# Side-chain changes in a nanobody against a Nocardia DUF4254 protein

The target is a DUF4254 domain-containing protein from Nocardia.

Target sequence: MKVSSDDVVGSAGSGATRRAEPARLLPGRDLILAAVRGLPHDDHPLLDAAGELAVLHELRERTPLSEAAALERRRTRLMRAIDRWAILAAPVPHAAADEHCETLGGLVDRMAGHSAQAFGALSGAPEAVYYDEWVRLDDLADSYQRLVDDLCAGVCRLPAHTY

Starting nanobody sequence: QVQLQESGGGLVQPGGSLRLSCAASGFTFSKYYMSWVRQAPGEGREWVSDIVGKKGLTFYADSVKGRFTIARDNVKNTLYLLMDSLKSDDTAVYYCARRLGLPGDLLRFFDHWGQGTQVTVSS

Predicted starting complex, target first:
């Protein structure tokens, strides 16, 4: 996949250091970042949901109050879809595995929210707001990667979720 | 090589309708967010509409909301803009553009543009 932009849109990290295998089951941070930033990505249920979540966060700013509930129900369905995928894709946790404090859907939703806020800030907010949202997104991407690594190693289990 | 080719422009009376098409080639069309942007004579480029995601979520500039409809056909690799209730202010060259980023009115996130198709609304 080729992302060609010289000046304005930086590519998320160095995708060249990652192999396609994580994108088959549980994608790594660079792929999820590309998805929540609206960049092209391979077909994958988790990446597709992540990208749509980011778009829904942007759509929320333009949504009349009368339609807000429908938008939030759609967001919740995407979060549940991510959680269902995580159950199918992750190996069975070890007996000693710790329970993580957040669902995968919840974490991805927060990443999507910060991505949307960063993009929104470019339209007239102070530059510091954009950079702050980017820093928060990058921190969440690191947390996401650690969670994925732990899930794949069987040392972590995800909590039951209620949305 | 990425190519975007617009067609369907022309002369139309106020209140009339047009359908613009953009044929895409040289990339996996379905993976990209796509947009229409227009440029009136003597003015800068103005974002018109985005279509994004697998489900085809759509966004419109306030100036065209309710009158224009963006659509895509991922089988035919074609982007569309259905324009109804045209006004003289809609006179512009209309560009198909490939977006690298979330939807919105910032033009910096387009990496490829078509050649444009002229739409003229005049009585």
């Amino acid at each position: 996949m080729k992302v060609s932009s010289d000046d304005v849109v930086g590519s998320a990290g160095s995708g060249a250091t990652r192999r396609a295998e994580p994108a088959r089951l549980l994608p790594g941070r660079d792929l999820i970042l590309a998805a929540v930033r609206g960049l092209p990505h391979d077909d994958h249920p988790l990446l597709d949901a992540a990208g749509e979540l980011a778009v829904l966060h942007e759509l929320r700013e333009r949504t009349p109050l009368s339609e807000a509930a429908a938008l939030e129900r759609r967001r919740t369905r995407l979060m549940r879809a991510i959680d269902r995928w995580a159950i199918l894709a992750a190996p069975v946790p070890h007996a000693a595995a710790d329970e993580h404090c957040e669902t995968l859907g919840g974490l991805v939703d927060r990443m999507a929210g910060h991505s949307a806020q960063a993009f929104g800030a470019l339209s007239g907010a102070p530059e510091a707001v954009y950079y702050d949202e980017w820093v928060r997104l990058d921190d969440l991407a690191d947390s996401y990667q650690r969670l994925v690594d732990d899930l794949c190693a069987g040392v972590c289990r995800l909590p039951a979720h209620t949305y | 090589q990425v190519q975007l080719q617009e067609s369907g422009g022309g002369l139309v009376q106020p209140g009339g309708s047009l359908r613009l098409s953009c044929a895409a080639s040289g990339f996996t069309f379905s993976k990209y967010y796509m947009s229409w942007v227009r440029q009136a004579p003597g003015e800068g480029r103005e974002w018109v509409s985005d279509i994004v995601g697998k489900k085809g979520l759509t966004f419109y500039a306030d100036s065209v909301k309710g009158r224009f409809t963006i659509a895509r056909d991922n089988v035919k690799n074609t982007l569309y803009l259905l324009m109804d209730s045209l006004k003289s202010d809609d006179t512009a060259v209309y560009y198909c553009a490939r977006r690298l980023g979330l939807p919105g009115d910032l033009l910096r996130f387009f990496d490829h543009w078509g050649q444009g198709t002229q739409v003229t609304v005049s009585s």

Every structure and binding effect described here is predicted by computation rather than measured.

## Leu102Phe

The first mutant carries Leu102Phe in CDR3, and its predicted binding is far weaker than that of the starting design, which serves as the baseline. The binder's Leu102 nestles among target Arg37, Ala54, Glu58, Ser115 and Phe119, and forms a backbone-to-backbone hydrogen bond with Arg37. The mutant cannot be placed reliably on the target. Phenylalanine is also hydrophobic, so its larger, rigid ring is the likely obstacle.

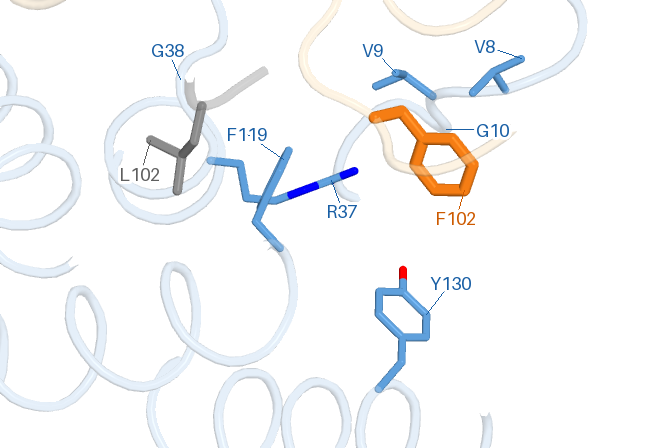
Leu102Phe, with the old side chain in gray, the new one in orange, and target residues including Arg37, Gly38 and Phe119 in blue. The close-ups each come from a single predicted structure, whose polar contacts are dashed; only those that persist from model to model count as bonds in the text.

## Asp111Leu

After Asp111Leu, near the end of CDR3, predicted binding is greatly reduced. The binder's Asp111 has no stable contact with the target, yet the mutant lacks a well-defined bound position. Direct contacts do not explain this, although the aspartate may help hold CDR3 in shape.

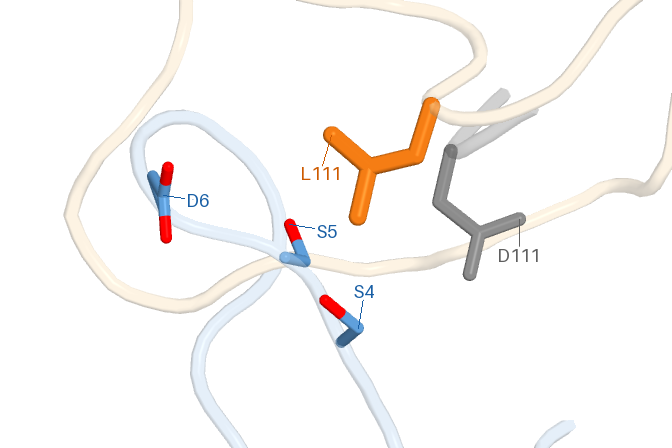
Asp111Leu, shown with target Ser4, Ser5 and Asp6.

## Leu102Asp

Relative to the baseline, Leu102Asp is predicted to make the nanobody a much poorer binder. No dependable complex emerges. The change puts a short, charged side chain where leucine meets target Ala54 and Phe119. Burying a carboxylate there would probably be costly, especially beside the target's acidic Glu58.

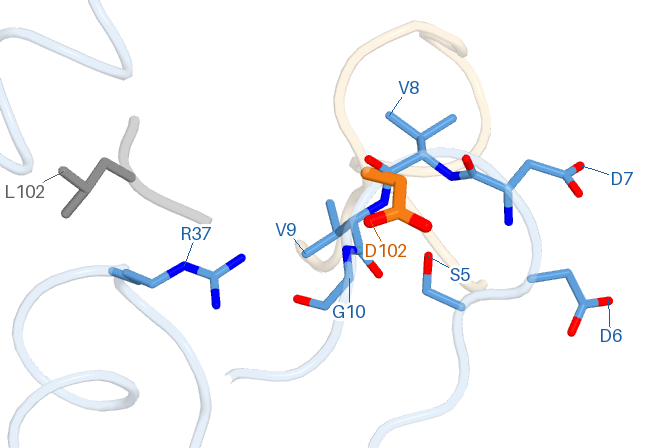
Leu102Asp, shown with target Val8, Val9 and Arg37.

## Leu102Gly

For the Leu102Gly mutant, computed binding is far weaker than the baseline's. Its placement on the target is uncertain. Glycine could in principle keep the backbone hydrogen bond to target Arg37, but it leaves the leucine's space empty and makes the loop more flexible. The backbone alone appears insufficient to anchor this position.

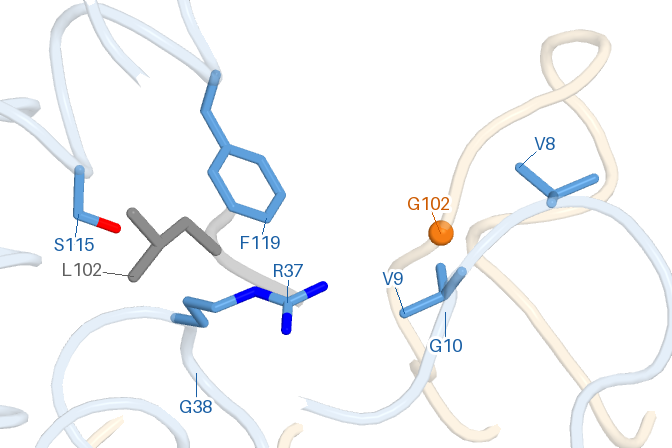
Leu102Gly, shown with target Arg37, Gly38, Ser115 and Phe119.

## Phe59Asp + Leu102Val

With Phe59Asp + Leu102Val, predicted binding falls sharply. In the baseline, Phe59 of CDR2 lies against target Val55, Leu59 and Arg62, along one face of a helix. Aspartate replaces that broad nonpolar surface with a charge, while valine shortens the reach of binder position 102. The mutant has no reliable bound arrangement, and either change could be responsible.

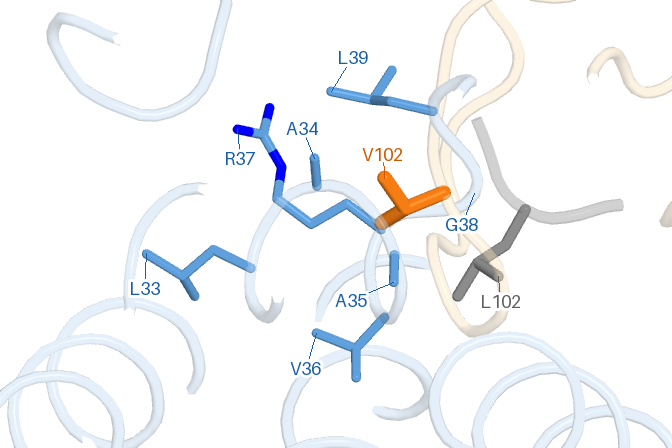
The Leu102Val change, shown with target Val36, Arg37, Gly38 and Leu39.

## Arg108Asp + Asp111Gly

Compared with the baseline, Arg108Asp + Asp111Gly gives a much poorer predicted binder. The binder's Arg108 only grazes target Leu122, and its Asp111 has no lasting target partner, yet the mutant's position is unresolved. Reversing one charge and removing another may disturb CDR3 itself, but the two effects cannot be separated.

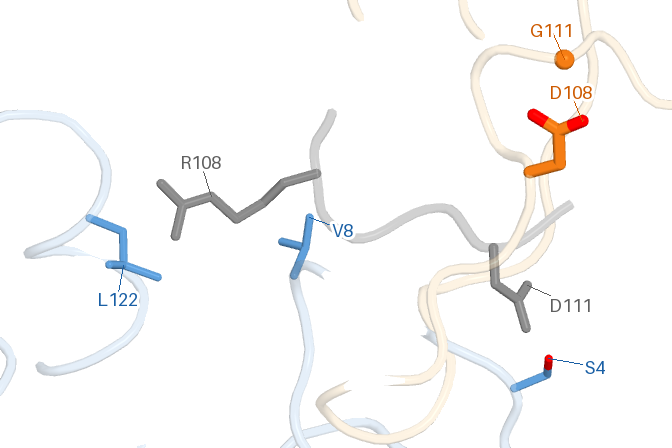
Arg108Asp + Asp111Gly, shown with target Ser4, Val8 and Leu122.

## Arg108Leu

This mutant carries Arg108Leu alone, and its modelled binding is far weaker than the baseline's. Leucine might seem a good neighbor for target Leu122, but no convincing complex forms. The arginine's marginal contact there hardly accounts for so large a loss, which suggests that its charge or hydrogen bonding supports the binding loop.

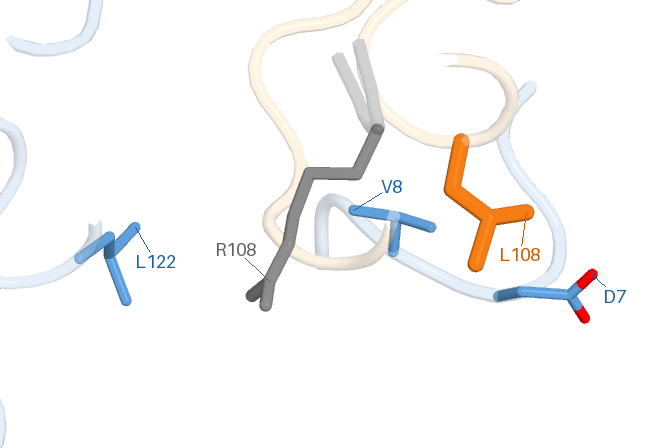
Arg108Leu, shown with target Asp7, Val8 and Leu122.

## Gly101Trp + Pro103Tyr

Following Gly101Trp + Pro103Tyr in CDR3, computed binding is greatly reduced. In the baseline, Gly101 shares a backbone hydrogen bond with target Gly38, and Pro103 rests against target Val55 and Glu58. The mutant's contacts cannot be assigned with confidence. Two large rings may crowd this stretch, and losing glycine and proline may reshape the turn that presents the binder's Leu102.

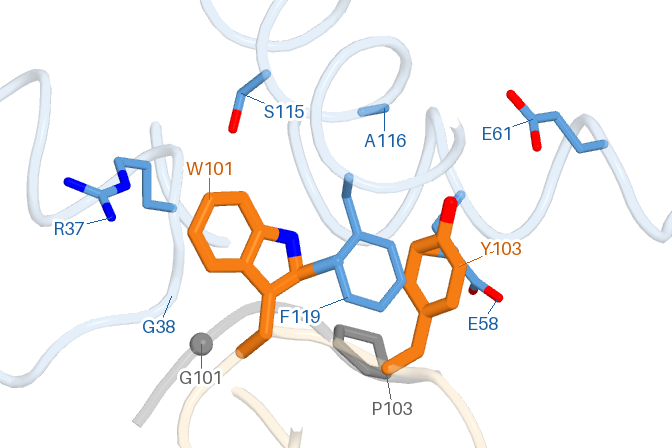
Gly101Trp + Pro103Tyr, shown with target Arg37, Gly38, Glu58 and Phe119.

## Lys31Tyr + Leu102Met

Against the baseline, Lys31Tyr + Leu102Met is expected to yield a much poorer binder. Lys31 of CDR1 touches target His41 and forms a salt bridge with target Asp42, an ionic pairing that tyrosine cannot supply. Methionine keeps binder position 102 hydrophobic but lacks leucine's branched shape. The mutant has no clear binding mode, and neither change can be blamed individually.

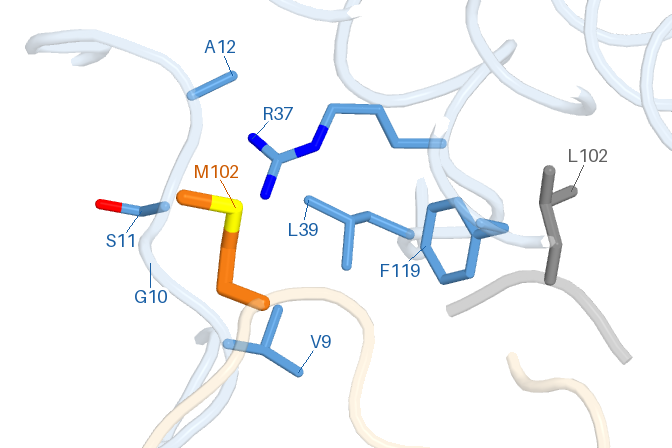
The Leu102Met change, shown with target Arg37, Leu39 and Phe119.

## Phe109Met + Asp111Leu

For the Phe109Met + Asp111Leu mutant, predicted binding is far weaker than the baseline's. Phe109 of CDR3 normally covers target Phe119 and Leu122, a nonpolar patch suited to an aromatic ring, whereas the mutant cannot be positioned reliably. Because Asp111Leu causes a large loss by itself, this pair says little about methionine.

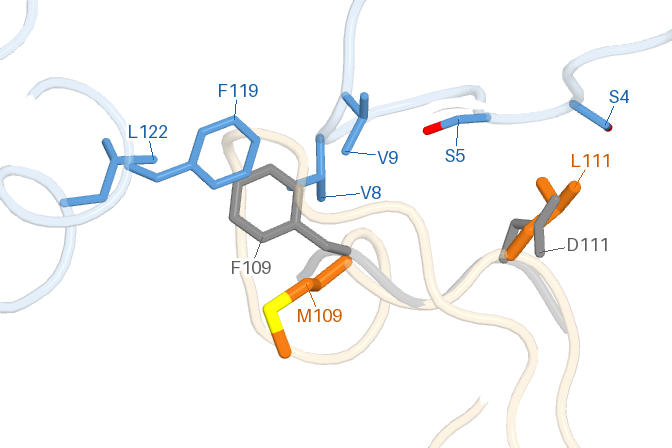
Phe109Met + Asp111Leu, shown with target Val8, Phe119 and Leu122.

## Asp111Gln

After Asp111Gln, predicted binding is reduced. Neither side chain holds a stable target contact, but the binder's Leu100 loses touch with target Leu39, consistent with an indirect effect on CDR3. The penalty is smaller than with leucine, so polar glutamine may preserve part of the aspartate's role.

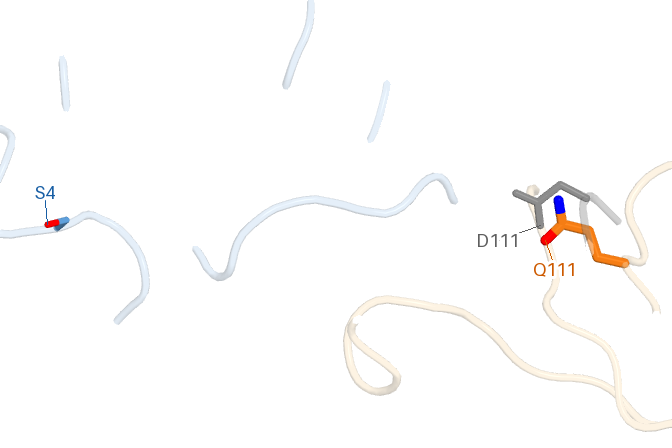
Asp111Gln, shown with target Ser4.

## Val52Pro

Relative to the baseline, Val52Pro in CDR2 makes a poorer predicted binder. The valine meets target Val55, whereas proline finds no consistent partner. The binder's Tyr33 and Lys54 also lose their packing against target Gly38 and Asp48, respectively, although its Leu106 gains contact with target Ser123. Proline's constrained backbone may shift the surrounding loops.

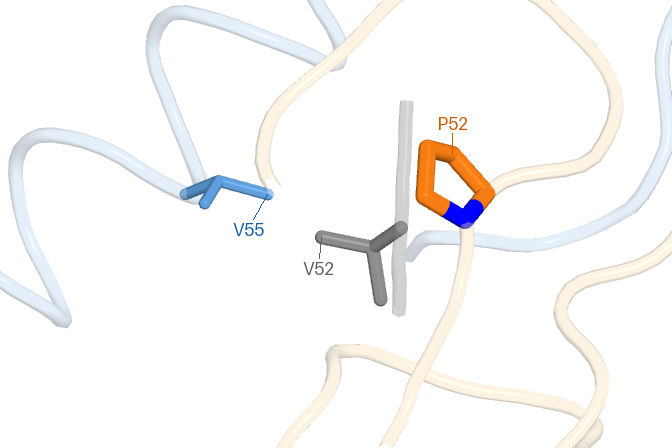
Val52Pro, shown with target Val55.

## Ser30Arg

The next mutant carries Ser30Arg in CDR1, and its predicted binding is stronger than the baseline's. Serine makes no lasting target contact, while the long, positively charged arginine forms a salt bridge with target Asp43. Better charge matching with this acidic loop probably explains the gain. Ser30Arg joins the baseline.

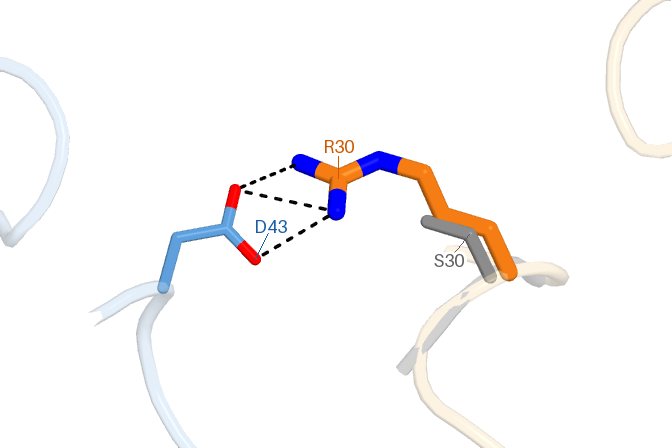
Ser30Arg, shown with target Asp43.

## Pro103Phe

With Pro103Phe, computed binding drops far below the new baseline. The binder's Pro103 sits against target Val55, but the mutant has no trustworthy placement. As with the earlier pair containing Pro103Tyr, an aromatic ring may be too bulky here, or the CDR3 turn may need proline's rigidity.

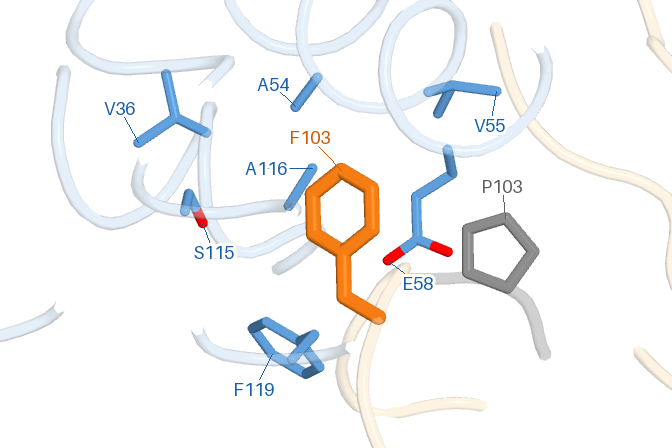
Pro103Phe, shown with target Ala54, Val55, Glu58 and Phe119.

## Leu106Lys

Compared with the baseline, Leu106Lys in CDR3 gives a roughly equivalent predicted binder. Leucine contacts target Leu122 and Ser123. Lysine keeps the Ser123 contact and hydrogen bonds to the backbone of Leu122, apparently an even trade of nonpolar packing for a polar interaction. The change is not carried forward.

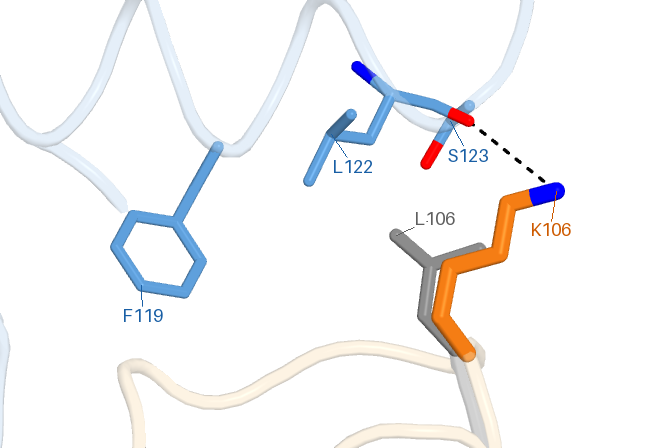
Leu106Lys, shown with target Phe119, Leu122 and Ser123.

## Leu57Ile

For the Leu57Ile mutant, modelled binding is stronger than the baseline's. Both versions of this CDR2 residue lean on target Val55, so the contacts offer no clear explanation. Isoleucine branches closer to the backbone and may fit the helix surface more snugly. Leu57Ile is kept alongside Ser30Arg.

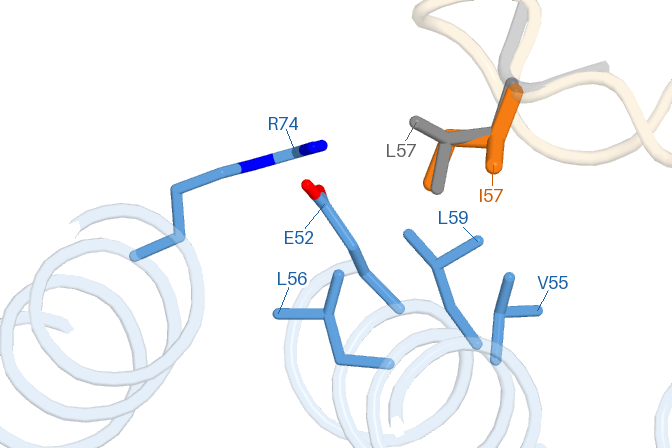
Leu57Ile, shown with target Glu52, Val55, Leu56 and Leu59.

## Lys55Ser + Leu106Asp

After Lys55Ser + Leu106Asp, predicted binding is improved. In CDR2, the small Ser55 settles against target Glu52, which the lysine only brushes. In CDR3, Asp106 retains little of leucine's contact with target Leu122, while the binder's Leu102 picks up contact with target Ser115 relative to the baseline. The loops may seat more comfortably, but neither change can be credited alone. Both enter the baseline.

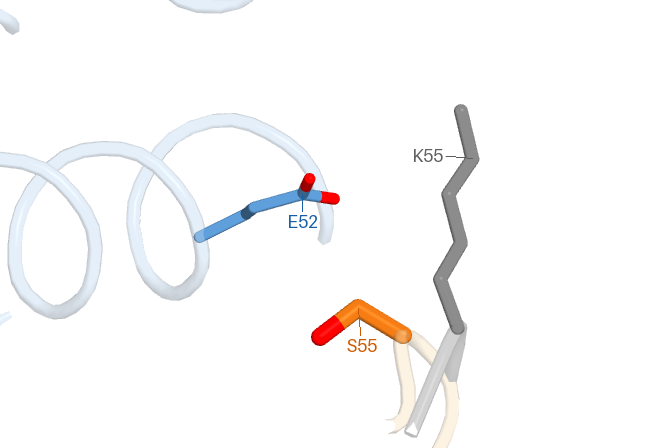
The Lys55Ser change, shown with target Glu52.

## Thr58Val

Relative to that baseline, Thr58Val in CDR2 is predicted to give about as good a binder. Threonine and valine are similar in shape, and each only skims target Leu59, so the hydroxyl seems to matter little. Threonine is retained.

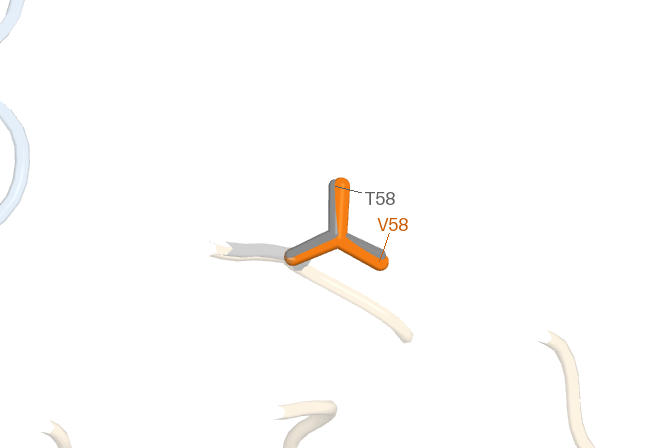
Thr58Val, with no target residue close enough to be drawn.

## The final design and what the target favors

The best design of the series carries Ser30Arg + Lys55Ser + Leu57Ile + Leu106Asp. Its predicted binding is far stronger than that of the starting design, and its interface is modelled with confidence.

Final nanobody sequence: QVQLQESGGGLVQPGGSLRLSCAASGFTFRKYYMSWVRQAPGEGREWVSDIVGKSGITFYADSVKGRFTIARDNVKNTLYLLMDSLKSDDTAVYYCARRLGLPGDDLRFFDHWGQGTQVTVSS

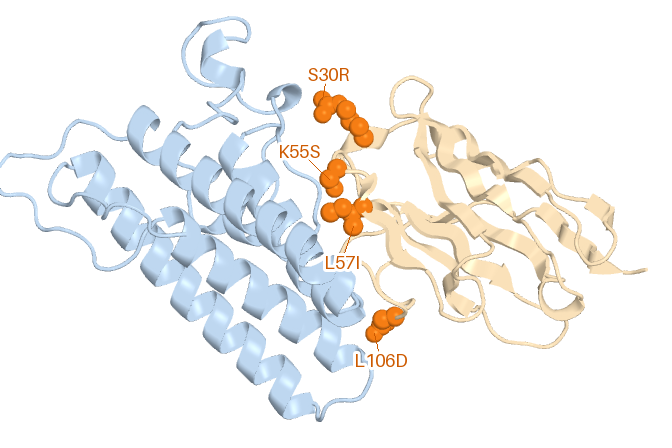
The final complex, with the target in pale blue, the binder in pale orange, and side chains that differ from the start as orange spheres.

The predictions favor a compact CDR3 anchor: leucine at binder position 102, flanked by Gly101 and Pro103, with backbone hydrogen bonds to target Arg37 and Gly38. Nonpolar and aromatic side chains surround it. The binder's Tyr33, Val52, Ile57 and Phe59 gather around target Val55, its Tyr32 and Leu100 meet target Pro40, and its Phe109 covers target Phe119 and Leu122.

The target's acidic Asp42, Asp43 and Asp48 are matched by positive side chains, supplied by the binder's Arg30, Lys31 and Lys54. Binder position 106 tolerates charge, and aspartate there is favored when paired with serine at position 55.

The predictions argue against phenylalanine, aspartate or glycine at binder position 102, an aromatic ring at 103, and proline at 52. They also favor keeping the binder's Arg108 and Asp111, which have little direct contact with the target but are costly to replace in every variant tried.